# Side-chain swaps in a minibinder against an Exiguobacterium helix-turn-helix protein

The starting design is an 81-residue minibinder that rests its first and third helices against the Helicase Helix-turn-helix domain-containing protein from Exiguobacterium. All structures and binding effects here are computed, and none is measured.

Target sequence, possibly one domain of the protein: MSMNQQNRHVLVANKVLIAMSGLTRWTKREESFMYEQHHYNIPGPFLALKWTKSRIRHLLTLLSHCDDKGMLSLVESEALADHARTSVRSLHDNLRLFEQAGLIRYDFHFTGVLSIELIDYLSNYRDLTEESGSIGSKTGYTSIWCGMIRHLMEIDHVNILRVALRALVQVERDIHVQSQEKAILTYDEVKGFLPRYCGHRLAVKGMLDQLSRLFDVQLVEDTKDFLSAVKDNISLKRRIHTVTRPLMFQMKIGEQVDSRRIREAERASTLIGWFDLREVARDFVDFDLLEVPQSSLKSLSDTYGFEACDEVLRSIRNDFLRYGERLQETDVYSLFFQSPVLYLNERLRRLSEKLAIA

Starting binder: SKARARGMRKAWNLLVRSMRELMAKADGRPPALQRRLFRAQRAALKRQLEELARRYPVLTQDDVDQHLRIFRSEFRFIYGL

A model of the two together, with the target as the first chain:
């Protein structure tokens, strides 16, 4: 097995998803898409690659298994290839291309085991940079739940996969950031990141219809409705540079596949679980020793999910109820009192390995 | 064989745990200390693998040596030393 497991939630910069959706091959041919390249400041290595189906799948697989530093340590080639639904040979070919492009570095061990680093992970893959003493994102990132990753891997046609990735970005921006009821992609936006032979209205509509398991898509063909939407939506107005047809696709996402809402619900439940543990523990230990930043708990929830986090947190809470302050004298809990975050991560990793064996 | 598969799984688990323990001690430390911590952790891993090979005779010295090479290779990958 590996030191890594599949993350419950993948957090990936919108610029990476947009690049994989086909921006690199077609932007120079379609002026309307130069806006997204410049707006997102997509790094050159992502623009230089042709994003085939296997390359999209392999990058998503790496993101699904990397730690919070972008490292995959001692992972099996066969497990990564199986997750991506490709051959091991295809994986190795694409890892070589990713390394040549400057996206990763990697090494093979003698047992068919890999170690991989996503180069400049926070900046390139999360769009997180430090400015004026704070960490922030200029162009945003999207949460992709592990169930959504599975759905994406089941898409057989690369152009449908590309449309799905672009739609996920738009859902994040329109619904989750701007609090709109529906996400909007115009016909010209979808056409622009697809090959020219796929750009006909019926082909674009057909591709979006094949995503009905993920999105409830409504084609709006009325010119008056299009113009009204442009007037009412400043973000949409700023994106539109060329209108060959005044058509748009309005999209909803189902609650069962809405990765952002699933992640936020799990995070909230994990934070409550930690608060409940601290409330019990404060009768026995100094609260300063138990300080854990909310960001660390959210990261653990994103990696392991609420169910695993809840099991570990309740176990610790129950041990406080049973043994009280004597927990501080145990070797088993010595790391917890030194660094609760490291202890929680180690406990959660052991639980995850136990569940994977079973 | 089933015995070999079980023994190799246990050896792999020892390797992974040893690497996690090393990283917990060595992250953020000066390179000289990282090397010293590596040597100590590798010696401990070697003893654990040799004890495992006594309990699982299907595991050979080549298997033990292979896991120790992977441990060194991973240390070099992570820390550049």
């Amino acid at each position: 097995m590996s030191m890594n497991q599949q993350n419950r939630h993948v957090l990936v910069a919108n610029k990476v998803l947009i690049a994989m959706s086909g921006l690199t091959r077609w932007t120079k041919r379609e002026e309307s898409f130069m806006y997204e390249q410049h707006h997102y400041n997509i790094p050159g290595p992502f623009l230089a690659l042709k994003w085939t189906k296997s390359r999209i799948r392999h990058l998503l697989t790496l993101l699904s298994h990397c730690d919070d530093k972008g490292m995959l340590s001692l992972v099996e080639s066969e497990a990564l290839a199986d997750h991506a639904r490709t051959s091991v040979r295809s994986l190795h070919d694409n890892l070589r291309l990713f390394e040549q492009a400057g996206l990763i570095r990697y090494d093979f061990h003698f047992t068919g085991v890999l170690s991989i680093e996503l180069i400049d992970y926070l900046s390139n893959y999360r769009d997180l940079t430090e400015e004026s003493g704070s960490i922030g994102s200029k162009t945003g990132y999207t949460s992709i739940w592990c169930g959504m990753i599975r759905h994406l891997m089941e898409i057989d046609h690369v152009n449908i996969l590309r449309v799905a990735l672009r739609a996920l970005v738009q859902v994040e921006r329109d619904i989750h950031v701007q609090s709109q009821e529906k996400a909007i992609l115009t016909y010209d936006e979808v056409k622009g990141f697809l090959p020219r032979y796929c750009g006909h209205r019926l082909a674009v509509k057909g591709m979006l219809d094949q995503l009905s398991r993920l999105f409830d898509v409504q084609l709006v063909e009325d010119t008056k409705d299009f113009l009204s939407a442009v007037k009412d939506n400043i973000s949409l107005k700023r994106r539109i540079h060329t209108v060959t047809r005044p058509l748009m696709f309005q999209m909803k996402i189902g609650e069962q596949v809405d990765s952002r809402r699933i992640r936020e619900a799990e995070r909230a439940s994990t934070l409550i679980g930690w608060f409940d543990l601290r409330e019990v523990a404060r009768d026995f230990v100094d609260f300063d020793l138990l300080e854990v930043p909310q960001s660390s708990l959210k990261s653990l929830s994103d990696t392991y999910g609420f169910e695993a986090c809840d099991e570990v947190l309740r176990s610790i809470r129950n041990d406080f109820l049973r043994y009280g302050e004597r927990l501080q004298e145990t070797d088993v809990y010595s790391l917890f009192f030194q660094s609760p975050v490291l202890y929680l991560n180690e406990r959660l990793r052991r639980l995850s390995e136990k569940l994977a064996i079973a | 064989s089933k015995a070999r598969a079980r023994g190799m799984r246990k050896a792999w688990n020892l390797l992974v745990r040893s690497m996690r323990e090393l990283m917990a001690k060595a992250d953020g430390r000066p390179p000289a200390l990282q090397r010293r911590l590596f040597r100590a952790q590798r010696a401990a891993l070697k003893r654990q693998l040799e004890e495992l090979a006594r309990r699982y005779p299907v595991l050979t010295q080549d298997d033990v040596d292979q896991h120790l090479r992977i441990f060194r290779s991973e240390f070099r990958f992570i820390y550049g030393l």

On binder helix 1, Trp12 lies against target Met1, Leu74 and Val113, Val16 and Met19 cover target Met3, and Arg20 pairs with target Glu353. In a binder loop, Asp27 forms a salt bridge with target Lys69. On helix 3, Ser73 and Glu74 hydrogen-bond to target His109, while Phe77 settles onto the target's strands around Arg105 and Ile116.

## 1. R9L

This helix 1 swap is predicted to be strongly deleterious. Binder Arg9 has no consistent partner in the starting design, yet with leucine the model cannot place the binder reliably. The contacts do not explain the loss.

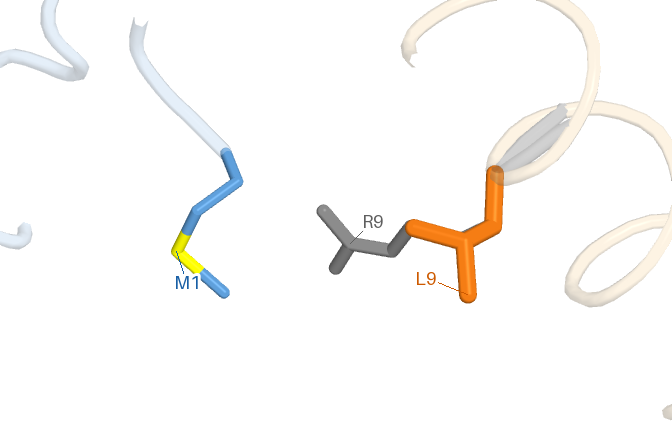
R9L overlaid on the earlier pose near target Met1, with the old side chain gray, the new one orange and target residues blue. Dashes in these pictures mark polar contacts in a single prediction; the description keeps to bonds found in a majority of the models.

## 2. R20Y, S73Y and F77N

Together, these swaps are predicted to be highly deleterious, and no dependable pose emerges. They replace the binder's partners for target Glu353 and His109, along with the ring that covers the strands. Any of the three could be responsible, and the starting design stays.

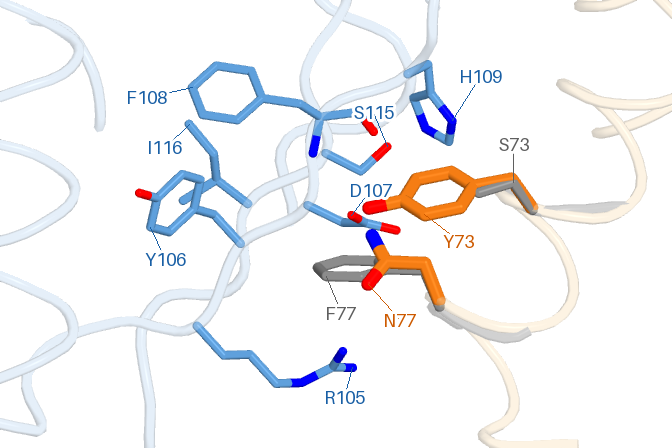
F77N and S73Y on the earlier pose, with target Arg105, Asp107, His109 and Ile116.

## 3. W12Y

Tyrosine at this helix 1 position is predicted to be strongly beneficial. Tryptophan hydrogen-bonds to the backbone of target Met1. Tyrosine bonds to the backbone of target Leu74 instead, while touching Met1, Glu76 and Val113. Binder Arg9 also gains a salt bridge with target Glu76, and binder Leu15 meets target Leu74.

The smaller ring, with a hydroxyl at its tip, may let the helix seat more snugly. This candidate becomes the best design so far.

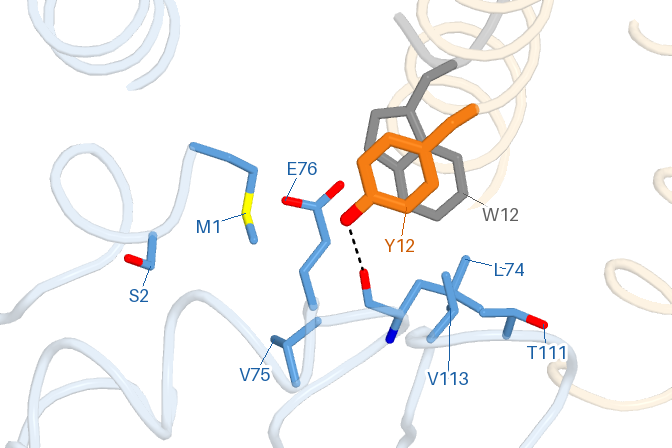
W12Y among target Met1, Leu74, Glu76 and Val113.

## 4. R9H, Y12F and E74M

The prediction for this trio is strongly deleterious, with no clear binding arrangement. Histidine is a poor salt-bridge partner for target Glu76, and phenylalanine lacks the hydroxyl that reaches the target backbone. Methionine cannot reproduce glutamate's hydrogen bonds to target Ser73 and Ser115. This candidate cannot separate those costs.

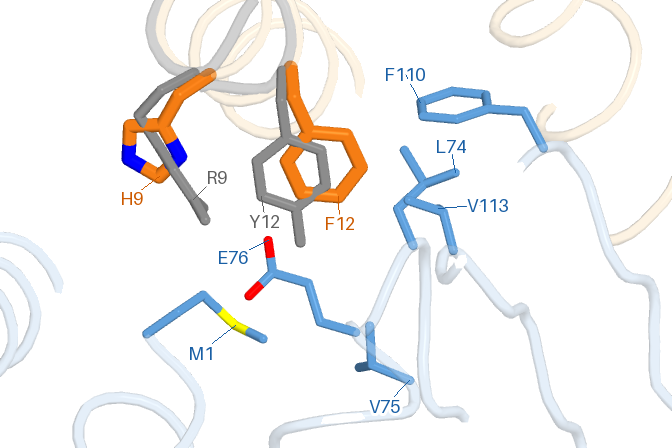
Y12F and R9H on the earlier pose, near target Leu74, Glu76 and Val113.

## 5. I78E

Putting glutamate here on helix 3 is predicted to be very deleterious. Binder Ile78 makes a hydrophobic contact with target Met71. With glutamate, the binder adopts a different pose and reaches target Tyr187, Lys191 and Arg245. A charge probably suits the original nonpolar spot poorly, and the new polar contacts do not compensate.

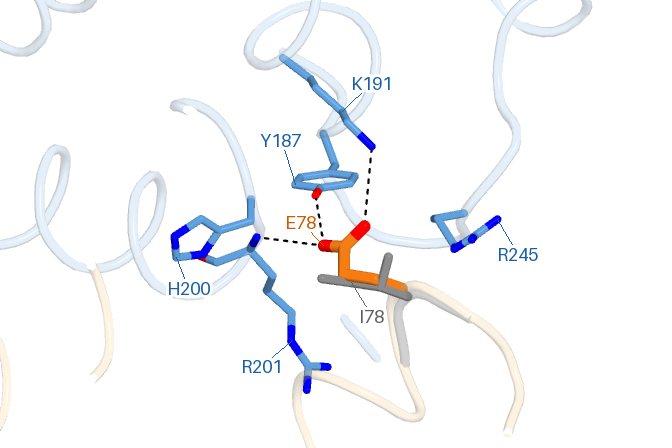
I78E with the old binder laid onto the new pose, beside target Tyr187, Lys191 and Arg245.

## 6. E74F

A large deleterious effect is predicted for this helix 3 swap. Binder Glu74 hydrogen-bonds to target Ser73 and Ser115 and leans on target Leu74, whereas phenylalanine leaves the binder's placement uncertain. The ring may simply be too bulky for that space.

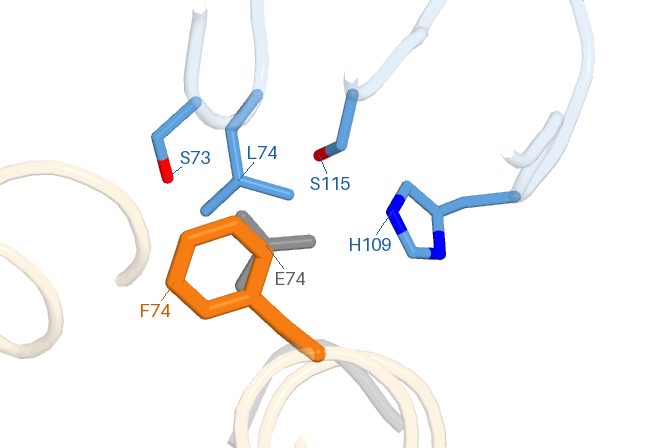
E74F on the earlier pose, with target Ser73, Leu74, His109 and Ser115.

## 7. S73L

Leucine one position earlier is also predicted to be strongly deleterious. In the best design so far, binder Ser73 hydrogen-bonds to target Asp107, but leucine finds no lasting partner. The binder also loses its Met19 contact with target Leu74, its salt bridge to target Lys69 and its backbone bond to target Arg105. A small polar residue seems to let helix 3 sit close.

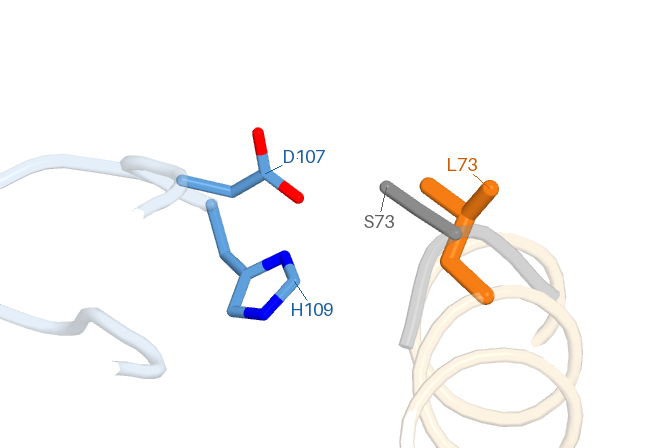
S73L beside target Asp107 and His109.

## 8. R9H

On its own, R9H is predicted to be deleterious. The salt bridge to target Glu76 disappears, and histidine only grazes target Ile357. Being shorter and mostly uncharged, it probably cannot stand in for arginine.

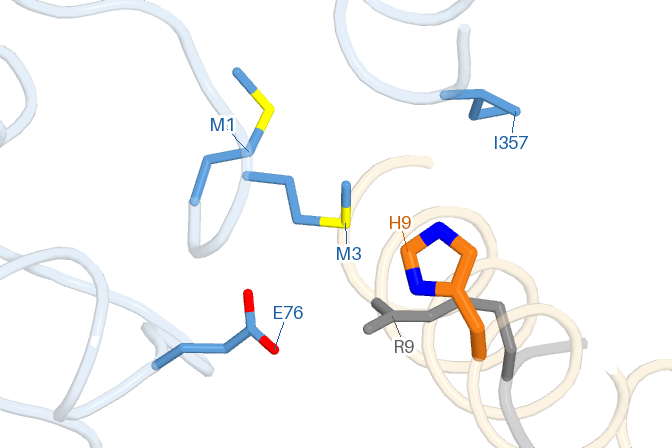
R9H with target Met1, Met3, Glu76 and Ile357.

## 9. M19F, R20Q and E74A

This combination is predicted to be beneficial. Binder Phe19 keeps methionine's contact with target Leu74 and adds target Ser73. Binder Gln20 makes only glancing contacts, giving up the salt bridge to target Glu353 but removing a positive charge next to target Arg349.

Binder Ala74 loses glutamate's hydrogen bonds and nestles against target Leu74 and His109. That histidine also gains contacts with binder Ser73 and Phe77. Closer packing and less repulsion may outweigh the lost polar bonds, though no single swap can take the credit. All three carry forward.

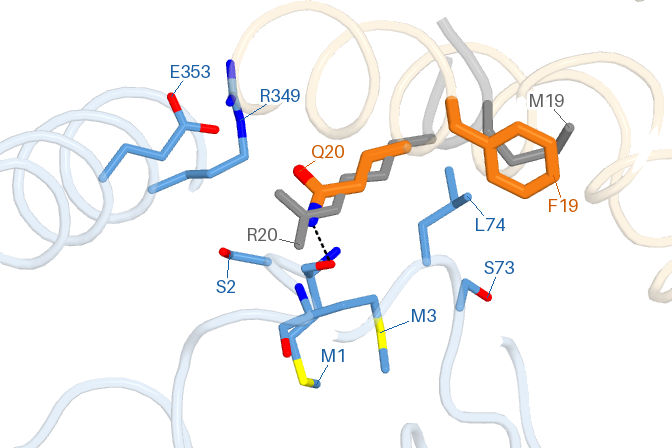
R20Q and M19F with target Met3, Ser73, Leu74, Arg349 and Glu353.

## 10. F19L

Trading this helix 1 ring for leucine is predicted to be highly deleterious. Phenylalanine lies across target Ser73 and Leu74, while the leucine candidate has no reliable pose. Since methionine also supports a pose here, the site may need reach or a shape that branched leucine lacks.

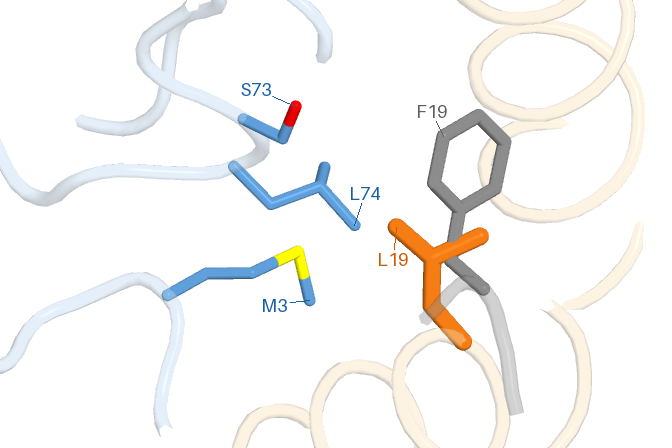
F19L near target Met3, Ser73 and Leu74.

## 11. Q66V, I70H and F77V

These three helix 3 swaps are predicted to be strongly deleterious, leaving the docking unresolved. Binder Gln66 and Ile70 both rest on target Phe110, and binder Phe77 spreads over the strands. Valine's much smaller surface is a plausible cause, but it is not tested alone.

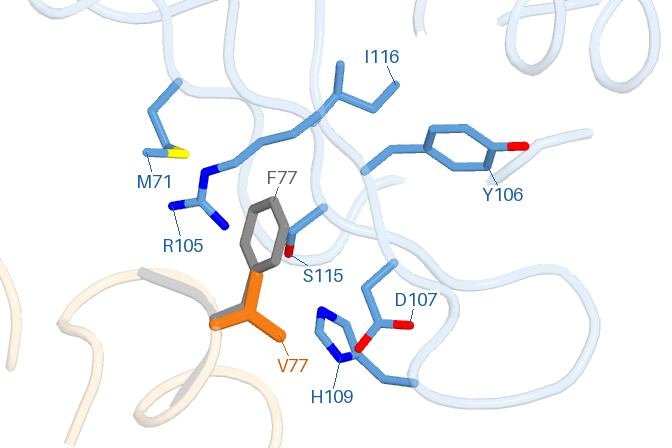
F77V on the earlier pose, with target Met71, Arg105, Tyr106 and Ile116.

## 12. I70A

Trimming this helix 3 residue to alanine is predicted to be beneficial. Isoleucine touches target His109 and Phe110, while alanine keeps only Phe110, and binder Phe77 also leaves target His109. In exchange, binder His67 reaches target Phe110, and binder Gln20 lies against target Arg349 and hydrogen-bonds to it.

Less bulk may allow both helices to settle differently. I70A joins the best design so far.

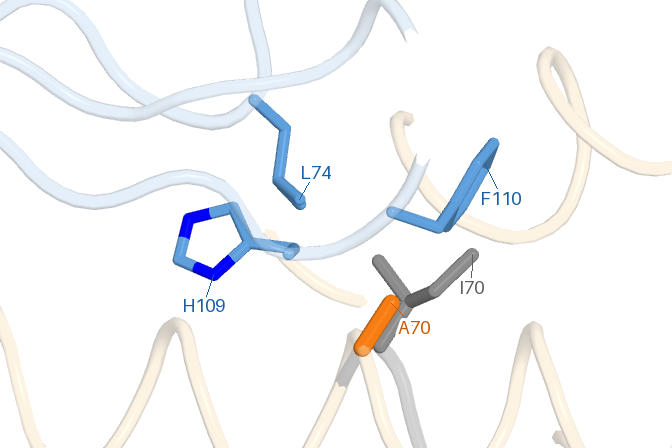
I70A beside target Leu74, His109 and Phe110.

## 13. M23E

This helix 1 swap is predicted to be roughly neutral and is not kept. Methionine only brushes target Met3 and Ser73. Glutamate hydrogen-bonds to that serine but sits near the negative charge of target Asp67, so the two effects may cancel.

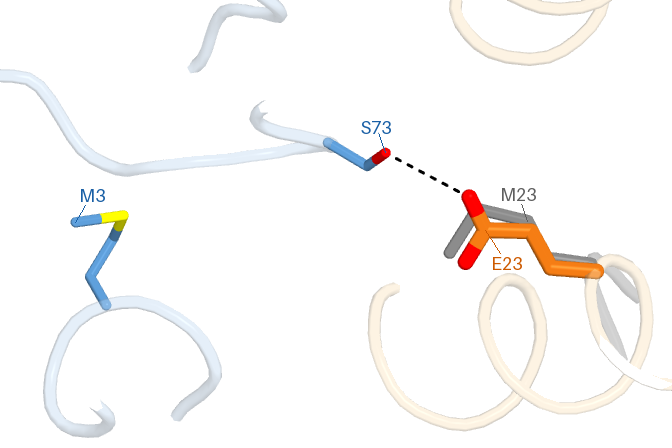
M23E with target Met3 and Ser73.

## 14. L15Q, R17H and Q20I

Changing these three helix 1 residues is predicted to be very deleterious. Beforehand, binder Leu15 covers target Leu74, binder Arg17 pairs with target Glu353 despite nearby Arg350, and binder Gln20 bonds to target Arg349. Afterward, the binder shifts to a surface around target Val230, Ile240 and His241. The combined losses probably loosen the helix from its original site.

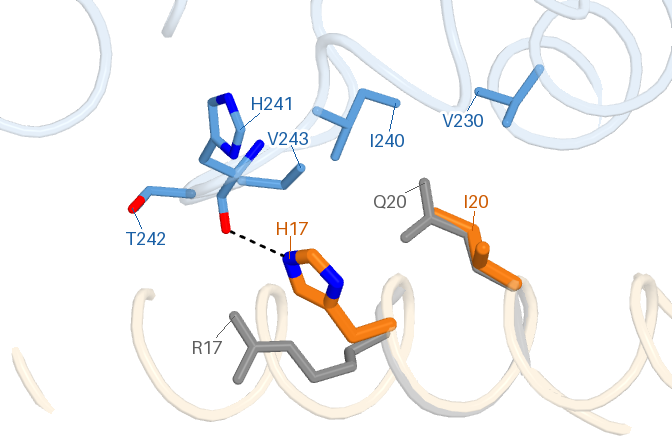
R17H and Q20I with the old binder laid onto the new pose, near target Val230, Ile240 and His241.

## 15. R9L

In the current background, R9L is again predicted to be strongly deleterious. This time it removes a definite salt bridge to target Glu76, and no convincing pose remains. Leucine also fares badly in candidate 1, where that bridge is absent, so arginine may contribute more than this one pairing.

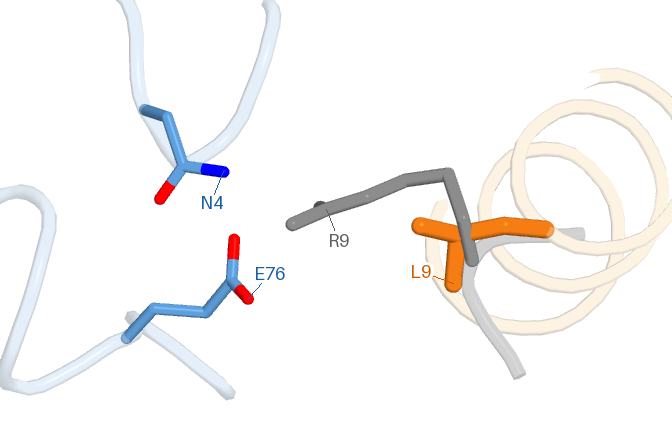
R9L on the earlier pose, beside target Asn4 and Glu76.

## 16. L15V, V16Y and F77D

The predicted effect of this set is highly deleterious, and the binder has no well-defined position. Valine shortens the side chain on target Leu74, tyrosine adds bulk at target Met3, and aspartate puts a charge where a ring covers target Met71, Ile116 and Glu117. Each could hurt, and their shares are unknown.

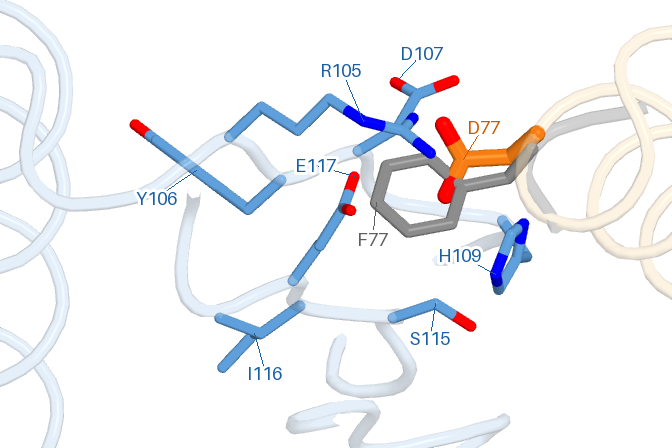
F77D on the earlier pose, with target Arg105, Asp107, Ile116 and Glu117.

## The resulting design

Candidate 12 is the best overall. It carries W12Y, M19F, R20Q, I70A and E74A, which together are predicted to be strongly beneficial relative to the start, and its interface is modelled with confidence.

Final binder: SKARARGMRKAYNLLVRSFQELMAKADGRPPALQRRLFRAQRAALKRQLEELARRYPVLTQDDVDQHLRAFRSAFRFIYGL

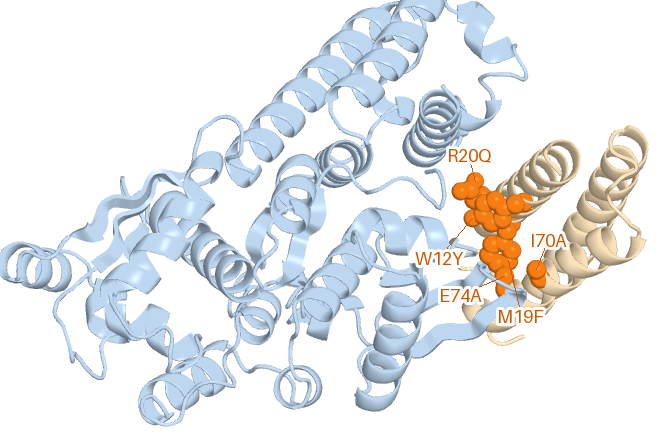
The whole final complex, with the target pale blue, the binder pale orange and side chains that differ from the start as orange spheres.

## What this target wants from a binder

On helix 1, the predictions favor arginine at position 9 facing target Glu76, and tyrosine at 12 bonding to the backbone of target Leu74. The preferred design also has hydrophobic Leu15 and Phe19 around that leucine, and Val16 on target Met3. Binder Arg17 and uncharged Gln20 meet target Glu353 and Arg349, respectively. Evidence for positions 15, 16, 17 and 20 comes only from grouped swaps.

On helix 3, they favor small residues near target His109 and Phe110: alanine at 70, serine at 73 and, as part of a group, alanine at 74. Beyond those, binder Phe77 supplies a broad aromatic surface for the strands, although it is never varied alone, and nonpolar Ile78 covers target Met71.

The predictions argue against leucine or histidine at binder position 9, leucine at 19 or 73, phenylalanine at 74 and glutamate at 78.